# Fitting a nanobody to the helical face of an ABM domain protein

The target, an ABM domain-containing protein from Verrucomicrobiota: MSQPAVSIHPYFKVHPGKLEAARALLPKFVEKTTSEPGCVFYEFTIHGDVVFCREAYTNAEGALAHLQNVGDILAEMLKLSDLIRLELHGPEQELEKLQGPLADLKPEWFVYETGLRK

The starting nanobody: QVQLVESGGGLVQAGGSLRLSCAASERSFGLYAMGWFRQAPGKEREFVAAISGSGSSTDYADSVKGRFTISRDNNKNTISLQMNSLKPEDTAVYYCAASLFNLGTRSAESVDHWGQGTQVTVSS

The predicted pose of the binder on its target:
């Protein structure tokens, strides 16, 4: 990868009593994502009733392809939770491509500054 | 940002068919659950049909089930409503609707973007 990844960091606050149902969706997200050539990594973590995803894509096109690919499962997740925070991290040029398509999600934008990848 | 434009409305005899189309201006069209609502004079806007962003899941109002078919073509950024066996009570302005990721709302309040509407008139 010749540039920093575009990463997505959603925080799903699960509704009372819905954690088991939300957890059941996570393997379905992973299964659907397996076929995406633009996915760099895709990992769910849980803190109490908050489900978080560590996910990265080679570029903006990969991030958009992912959201389209899992959109139906995401709709099911949003019946069980609230998206209380969404962060988009990456090179400025890639994030600019996402500002229009993702505006309705009201993400926080974090422009790449510096980093290391091994 | 999403602009929705309907077409295909008109006047048709009872028992006839029409096909409505809705074109979207946004390249992330597949992120939106899409649908059709309708409004007859003096009535509230009511749900007709919805389709998921991928096209894999559909929902229909009981009054149109079996007669109307919603479909989408994400390569062309369009959705369509095939309306068969039309009845005078189907007369209404039909509105294209978009909701980000949200399939399941039959409520107008959850729609993020509306089209301008197209008139469908079914004569007896």
């Amino acid at each position: 990868m010749s540039q920093p990844a575009v990463s997505i960091h959603p925080y799903f606050k699960v509704h009372p009593g819905k954690l088991e149902a939300a957890r059941a969706l996570l393997p379905k997200f992973v299964e659907k994502t397996t076929s995406e050539p633009g996915c760099v990594f895709y990992e769910f973590t849980i803190h109490g009733d908050v489900v978080f995803c560590r996910e990265a894509y080679t570029n903006a096109e990969g991030a958009l392809a992912h959201l389209q690919n899992v959109g139906d499962i995401l709709a099911e997740m949003l019946k069980l939770s609230d998206l209380i925070r969404l962060e988009l991290h990456g090179p400025e040029q890639e994030l600019e491509k996402l500002q229009g398509p993702l505006a309705d999600l009201k993400p926080e934008w974090f422009v790449y500054e510096t980093g290391l990848r091994k | 940002q999403v602009q929705l434009v309907e077409s295909g409305g008109g006047l048709v005899q009872a028992g006839g068919s029409l096909r409505l189309s809705c074109a979207a201006s946004e390249r992330s069209f597949g992120l939106y659950a899409m649908g059709w609502f309708r409004q007859a004079p003096g009535k509230e806007r009511e749900f007709v049909a919805a389709i998921s962003g991928s096209g894999s899941s559909t929902d229909y109002a009981d009054s149109v089930k079996g007669r109307f078919t919603i479909s989408r073509d994400n390569n062309k950024n369009t959705i369509s409503l095939q309306m068969n066996s039309l009845k005078p009570e189907d007369t209404a302005v039909y509105y294209c609707a978009a909701s980000l990721f949200n399939l399941g709302t039959r409520s107008a309040e959850s729609v993020d973007h509306w089209g301008q509407g197209t008139q469908v008139t079914v004569s007896s």

The site was a helical surface where target Leu67, Leu74, Leu78 and Leu105 offered hydrophobic packing, alongside polar Gln68 and acidic Asp72 and Asp104. Numbering runs sequentially along each chain, not by an antibody scheme. All structures and outcomes here are computed predictions, plausible but untested by experiment.

At the start, binder Ser28 and Leu31 in CDR1 rested on the target, while Ser52, Ser54 and Ser56 in CDR2 hydrogen-bonded to target Asp72. In CDR3, binder Leu100 and Phe101 met the leucine patch. Binder Tyr32 and His113 hydrogen-bonded to target Asp104. Each step modified the parent sequence, meaning the best design up to that point.

## Around the target's Asp72 and Asp104

The first step put threonine in place of Gly53 in CDR2 and tyrosine in place of Asn102 in CDR3, and predicted binding was improved. The glycine had only grazed target Asp72, whereas threonine hydrogen-bonded to it. The asparagine had lacked a steady partner, whereas tyrosine lay against target Ala75 and Lys79, whose methyl group and long carbon chain suit an aromatic ring. Either gain could have been responsible, and both mutations were kept.

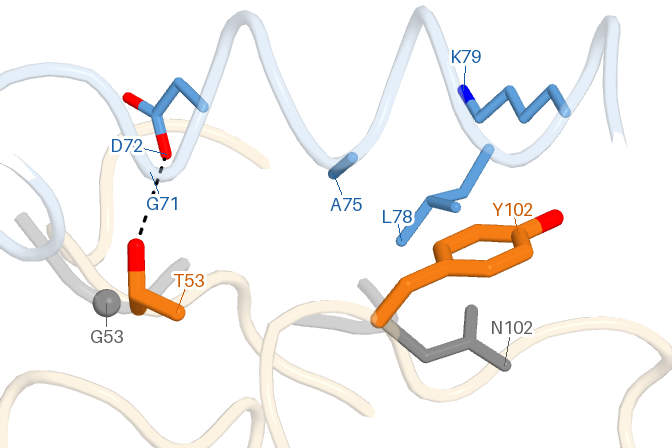
Threonine in place of Gly53 and tyrosine in place of Asn102, with old side chains gray, new ones orange, and target residues, including Asp72, Ala75 and Lys79, blue. Only one of the repeated predictions is pictured each time, with dashes for its possible hydrogen bonds; a bond that most other predictions lack is treated as absent in the text.

Tryptophan in place of both Tyr32 in CDR1 and Asp112 in CDR3 was predicted to be very harmful. In the parent sequence, the tyrosine had hydrogen-bonded to target Asp104, and the aspartate had sat against that same residue despite their like charges. The variant could not be placed reliably on the target. Two bulky rings may have crowded this spot, though their effects were not separated.

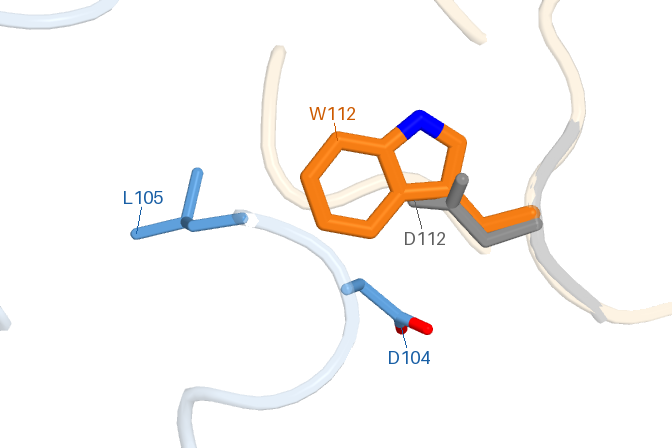
Tryptophan in place of Asp112, overlaid on the parent's pose near target Asp104 and Leu105.

With histidine in place of Ser54 in CDR2, predicted binding was sharply reduced. The serine had hydrogen-bonded to target Asp72, and no convincing complex emerged after its replacement. A small hydroxyl probably fitted against the carboxylate in a way that the larger imidazole ring could not.

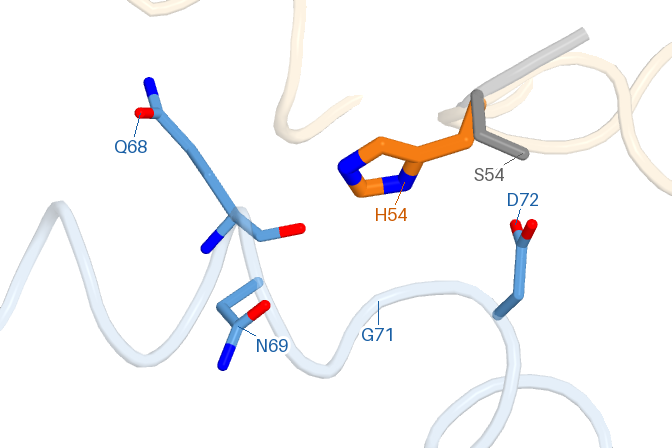
Histidine in place of Ser54, beside target Gln68, Asn69, Gly71 and Asp72.

The next step paired phenylalanine in place of Tyr32 with histidine in place of Ser54, and it underperformed badly in silico. Phenylalanine lacked the hydroxyl that tyrosine could offer target Asp104, the serine facing target Asp72 was gone again, and the binder's position became uncertain. Since the histidine alone had already caused a large drop, this said little about the phenylalanine.

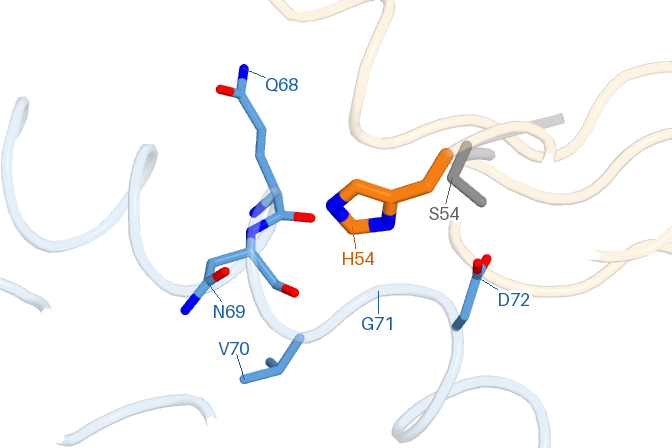
Histidine in place of Ser54, with the target stretch from Gln68 to Asp72.

Aspartate in place of Gly30 in CDR1, together with asparagine in place of Asp112, was predicted to be beneficial. Where the glycine had scarcely reached target Gln68, aspartate packed against it and formed a hydrogen bond. The asparagine stayed against target Asp104 but carried no charge, which plausibly relieved repulsion while preserving shape. The credit could not be divided, and both mutations entered the parent sequence.

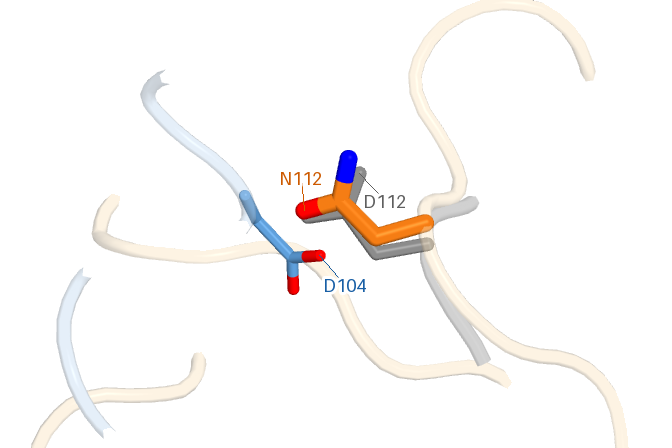
Asparagine in place of Asp112, next to target Asp104.

## The leucine patch and its borders

Histidine in place of Tyr32 and isoleucine in place of Tyr102 were together expected to hurt considerably. Binder Tyr32 had bonded to target Asp104, while binder Tyr102 had by now spread over target Ala75, Leu78 and Lys79. The shorter replacements may have fallen short of those partners, but the modelled complex was too uncertain to tell.

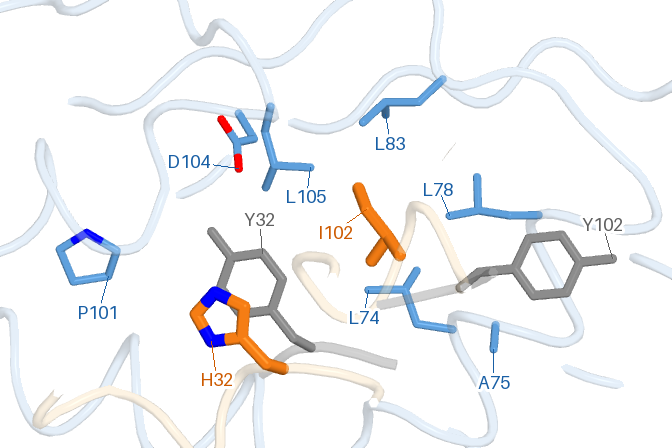
Histidine in place of Tyr32 and isoleucine in place of Tyr102, with target residues including Ala75, Leu78 and Asp104.

Another step combined tyrosine in place of Ser52, tyrosine in place of Leu100 and glutamate in place of Tyr102. It was predicted to be strongly deleterious, and no dependable arrangement was found. Binder Ser52 had only brushed target Asp72, but binder Leu100 had packed against target Asp104 and Leu105, where a ring might not fit. The glutamate also traded aromatic packing for a negative charge on an already acidic site. Any of these could have contributed.

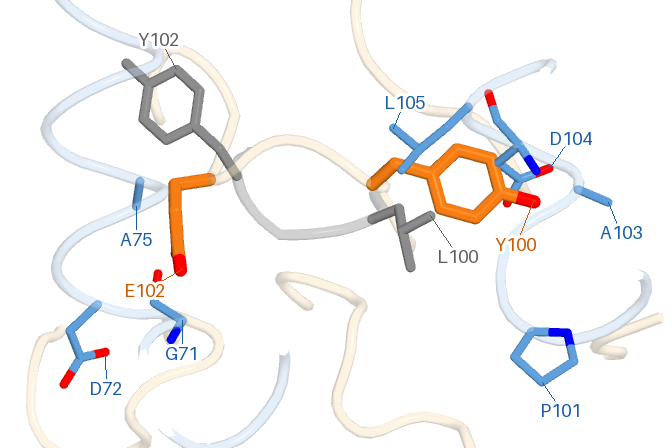
Tyrosine in place of Leu100 and glutamate in place of Tyr102, superimposed on the parent's pose by target Asp72, Ala75, Asp104 and Leu105.

Glutamate in place of Asp30, glutamine in place of Ser56 and histidine in place of Phe101 greatly reduced predicted binding. The aspartate and serine had hydrogen-bonded to target Gln68 and Asp72, respectively, and the phenylalanine had nestled among target Leu67, Leu74 and Leu105. Polar histidine seemed a poor partner for those leucines, and the longer side chains may have overshot their hydrogen bonds. Without a trustworthy structure, the cause stayed open.

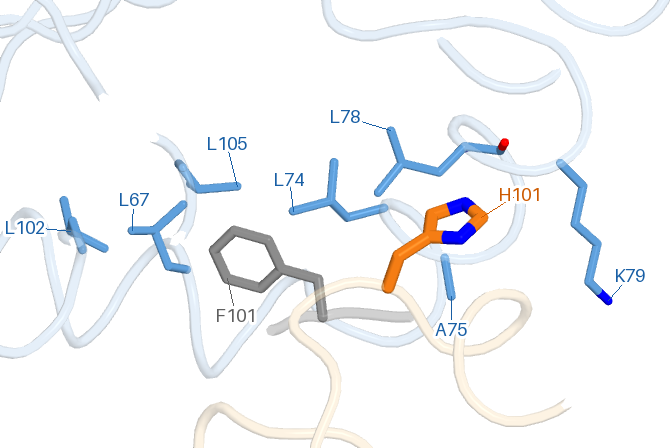
Histidine in place of Phe101, set onto the parent's pose among target Leu67, Leu74, Leu78 and Leu105.

A variant with glycine in place of Ser28 and leucine in place of Asn112 underperformed by a wide margin in silico, with no clear binding orientation. The serine had made only glancing contact with target Pro101, and the asparagine had leaned on target Asp104. Glycine may have loosened CDR1, or leucine may have been an unsuitable nonpolar neighbour for the carboxylate.

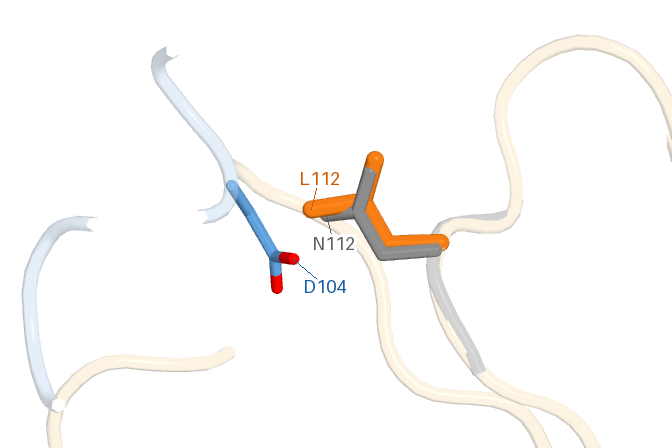
Leucine in place of Asn112, overlaid on the parent's pose beside target Asp104.

Threonine in place of Asp30 was predicted to be neutral. It retained both the hydrogen bond and the packing with target Gln68, suggesting that this contact did not need a negative charge. Binder Phe101 also picked up target Leu78, without evident benefit. The parent sequence kept its aspartate.

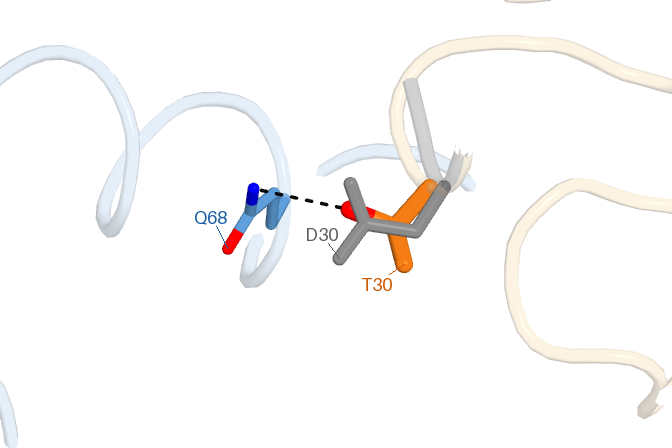
Threonine in place of Asp30, facing target Gln68.

Next came arginine in place of Ser28, alanine in place of Ser56 and valine in place of Leu100, a set predicted to be very harmful. Arginine added bulk where serine had skimmed target Pro101, alanine had no hydroxyl for target Asp72, and valine offered less reach toward target Asp104 and Leu105. These remained only possible explanations, because the model did not settle on a complex.

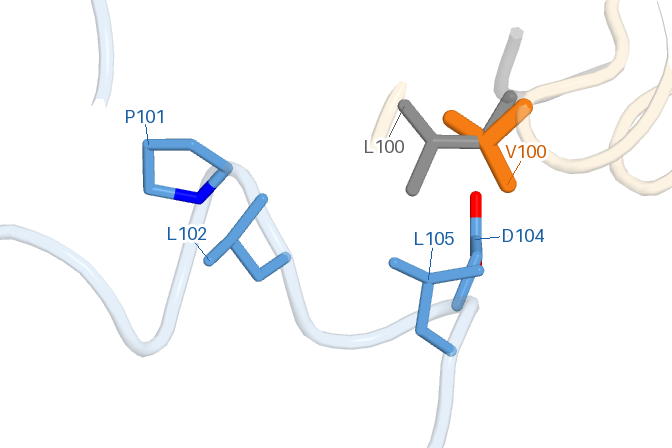
Valine in place of Leu100, placed on the parent's pose near target Pro101, Leu102, Asp104 and Leu105.

## CDR3 against the target's Leu78 and Leu105

With leucine in place of Phe101 and serine in place of Tyr102, predicted binding was much reduced. The two rings had covered target Leu67, Leu74, Ala75, Leu78, Lys79 and Leu105. Now the leucine merely grazed target Leu78, and the serine target Ala75. Binder Ser52 and Thr53 gained hydrogen bonds to target Asp72, but these apparently could not make up for the packing lost when both rings went at once.

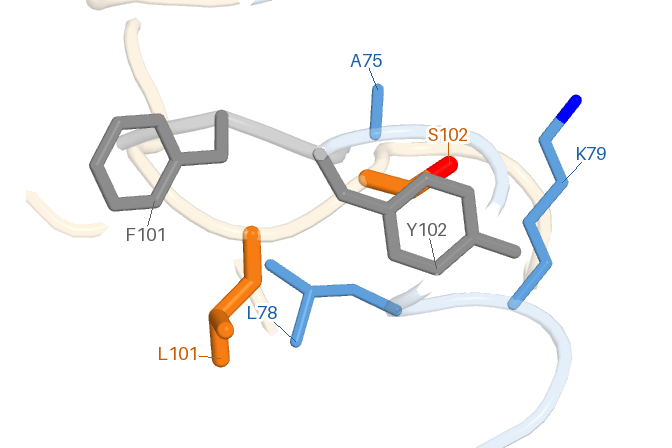
Leucine in place of Phe101 and serine in place of Tyr102, with the parent laid onto the new pose by target Ala75, Leu78 and Lys79.

Isoleucine in place of Leu100 far outperformed the parent sequence in silico and was carried forward. Both isomers packed against target Asp104 and Leu105, while the neighbouring binder Phe101 gained target Leu78. That extra contact had also appeared in the neutral threonine step, so the contacts did not explain the size of the gain. Branching closer to the backbone, with no loss of bulk, may have shaped the loop more favorably.

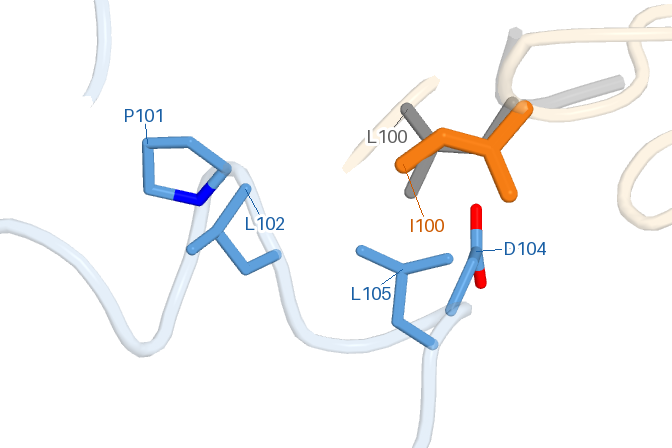
Isoleucine in place of Leu100, with target Pro101, Leu102, Asp104 and Leu105.

Serine in place of Asp30, leucine in place of Phe101 and glutamate in place of Thr105 in CDR3 were jointly expected to help, and all were kept. Serine preserved the hydrogen bond to target Gln68 without the packing. Leucine gave up target Leu67 but held target Leu74, Leu78 and Leu105, while neither residue at binder position 105 made steady contact. Nothing here clearly accounted for the improvement. Still, leucine proved workable between binder Ile100 and Tyr102, so its earlier poor showing probably reflected its neighbours, perhaps especially the missing tyrosine.

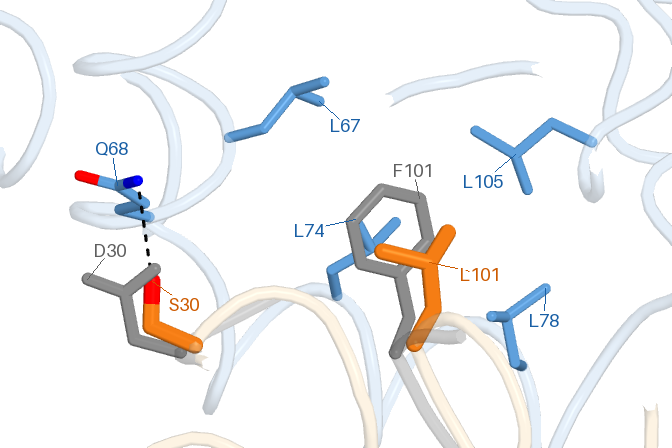
Leucine in place of Phe101 and serine in place of Asp30, near target Leu67, Gln68, Leu74, Leu78 and Leu105.

Tyrosine in place of Ile100 was predicted to be highly deleterious. Isoleucine had fitted against target Asp104 and Leu105, whereas the variant had no reliable placement. The long, rigid side chain was probably too large here, which may also have affected the earlier combination containing it.

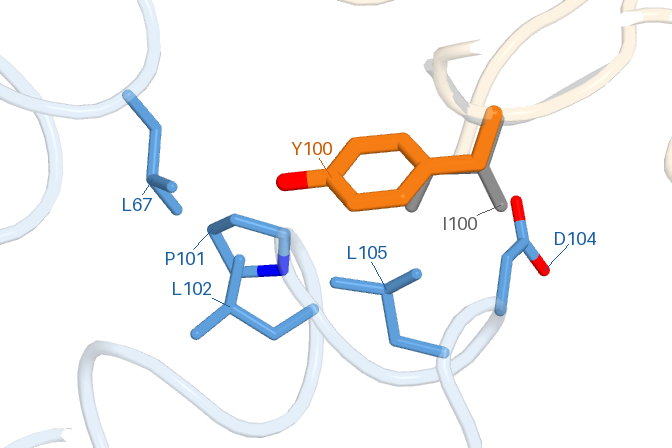
Tyrosine in place of Ile100, with target residues including Pro101, Asp104 and Leu105.

## The interface as a whole

The best design overall: QVQLVESGGGLVQAGGSLRLSCAASERSFSLYAMGWFRQAPGKEREFVAAISTSGSSTDYADSVKGRFTISRDNNKNTISLQMNSLKPEDTAVYYCAASILYLGERSAESVNHWGQGTQVTVSS

It carried the new residues Ser30, Thr53, Ile100, Leu101, Tyr102, Glu105 and Asn112. Its interface was modelled with confidence, and predicted binding was greatly improved over the start.

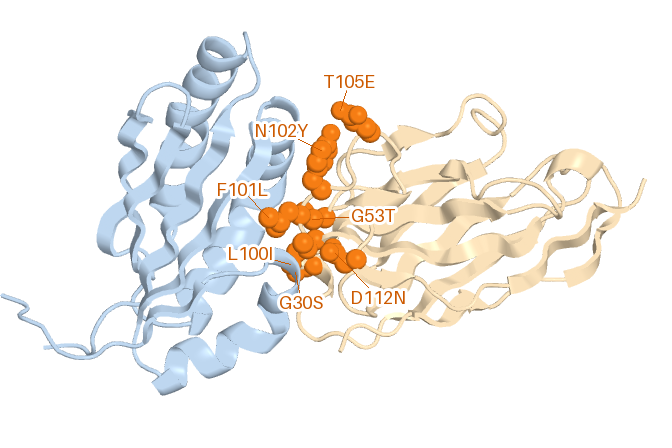
The whole final complex, with the target pale blue, the binder pale orange and side chains that differ from the start as orange spheres.

The predictions favored a hydrophobic run in CDR3: isoleucine at binder position 100, leucine or phenylalanine at 101 against the leucine patch, and tyrosine at 102 over target Ala75, Leu78 and Lys79. Binder Leu31, never varied, added packing against target Leu67 and Gln68.

Around that core, they favored compact polar partners, with binder Ser54 and Ser56 at target Asp72, and serine, threonine or aspartate at binder position 30 for target Gln68. Target Asp104 was met by binder Tyr32, His113 and uncharged Asn112.

The clearest things to avoid, according to the model, were histidine at binder position 54 and tyrosine at 100, each tested alone. Replacing binder Tyr32, Ser56 or Tyr102, putting histidine at 101, or placing a large hydrophobic residue at 112 also accompanied steep predicted losses, though only ever alongside other mutations.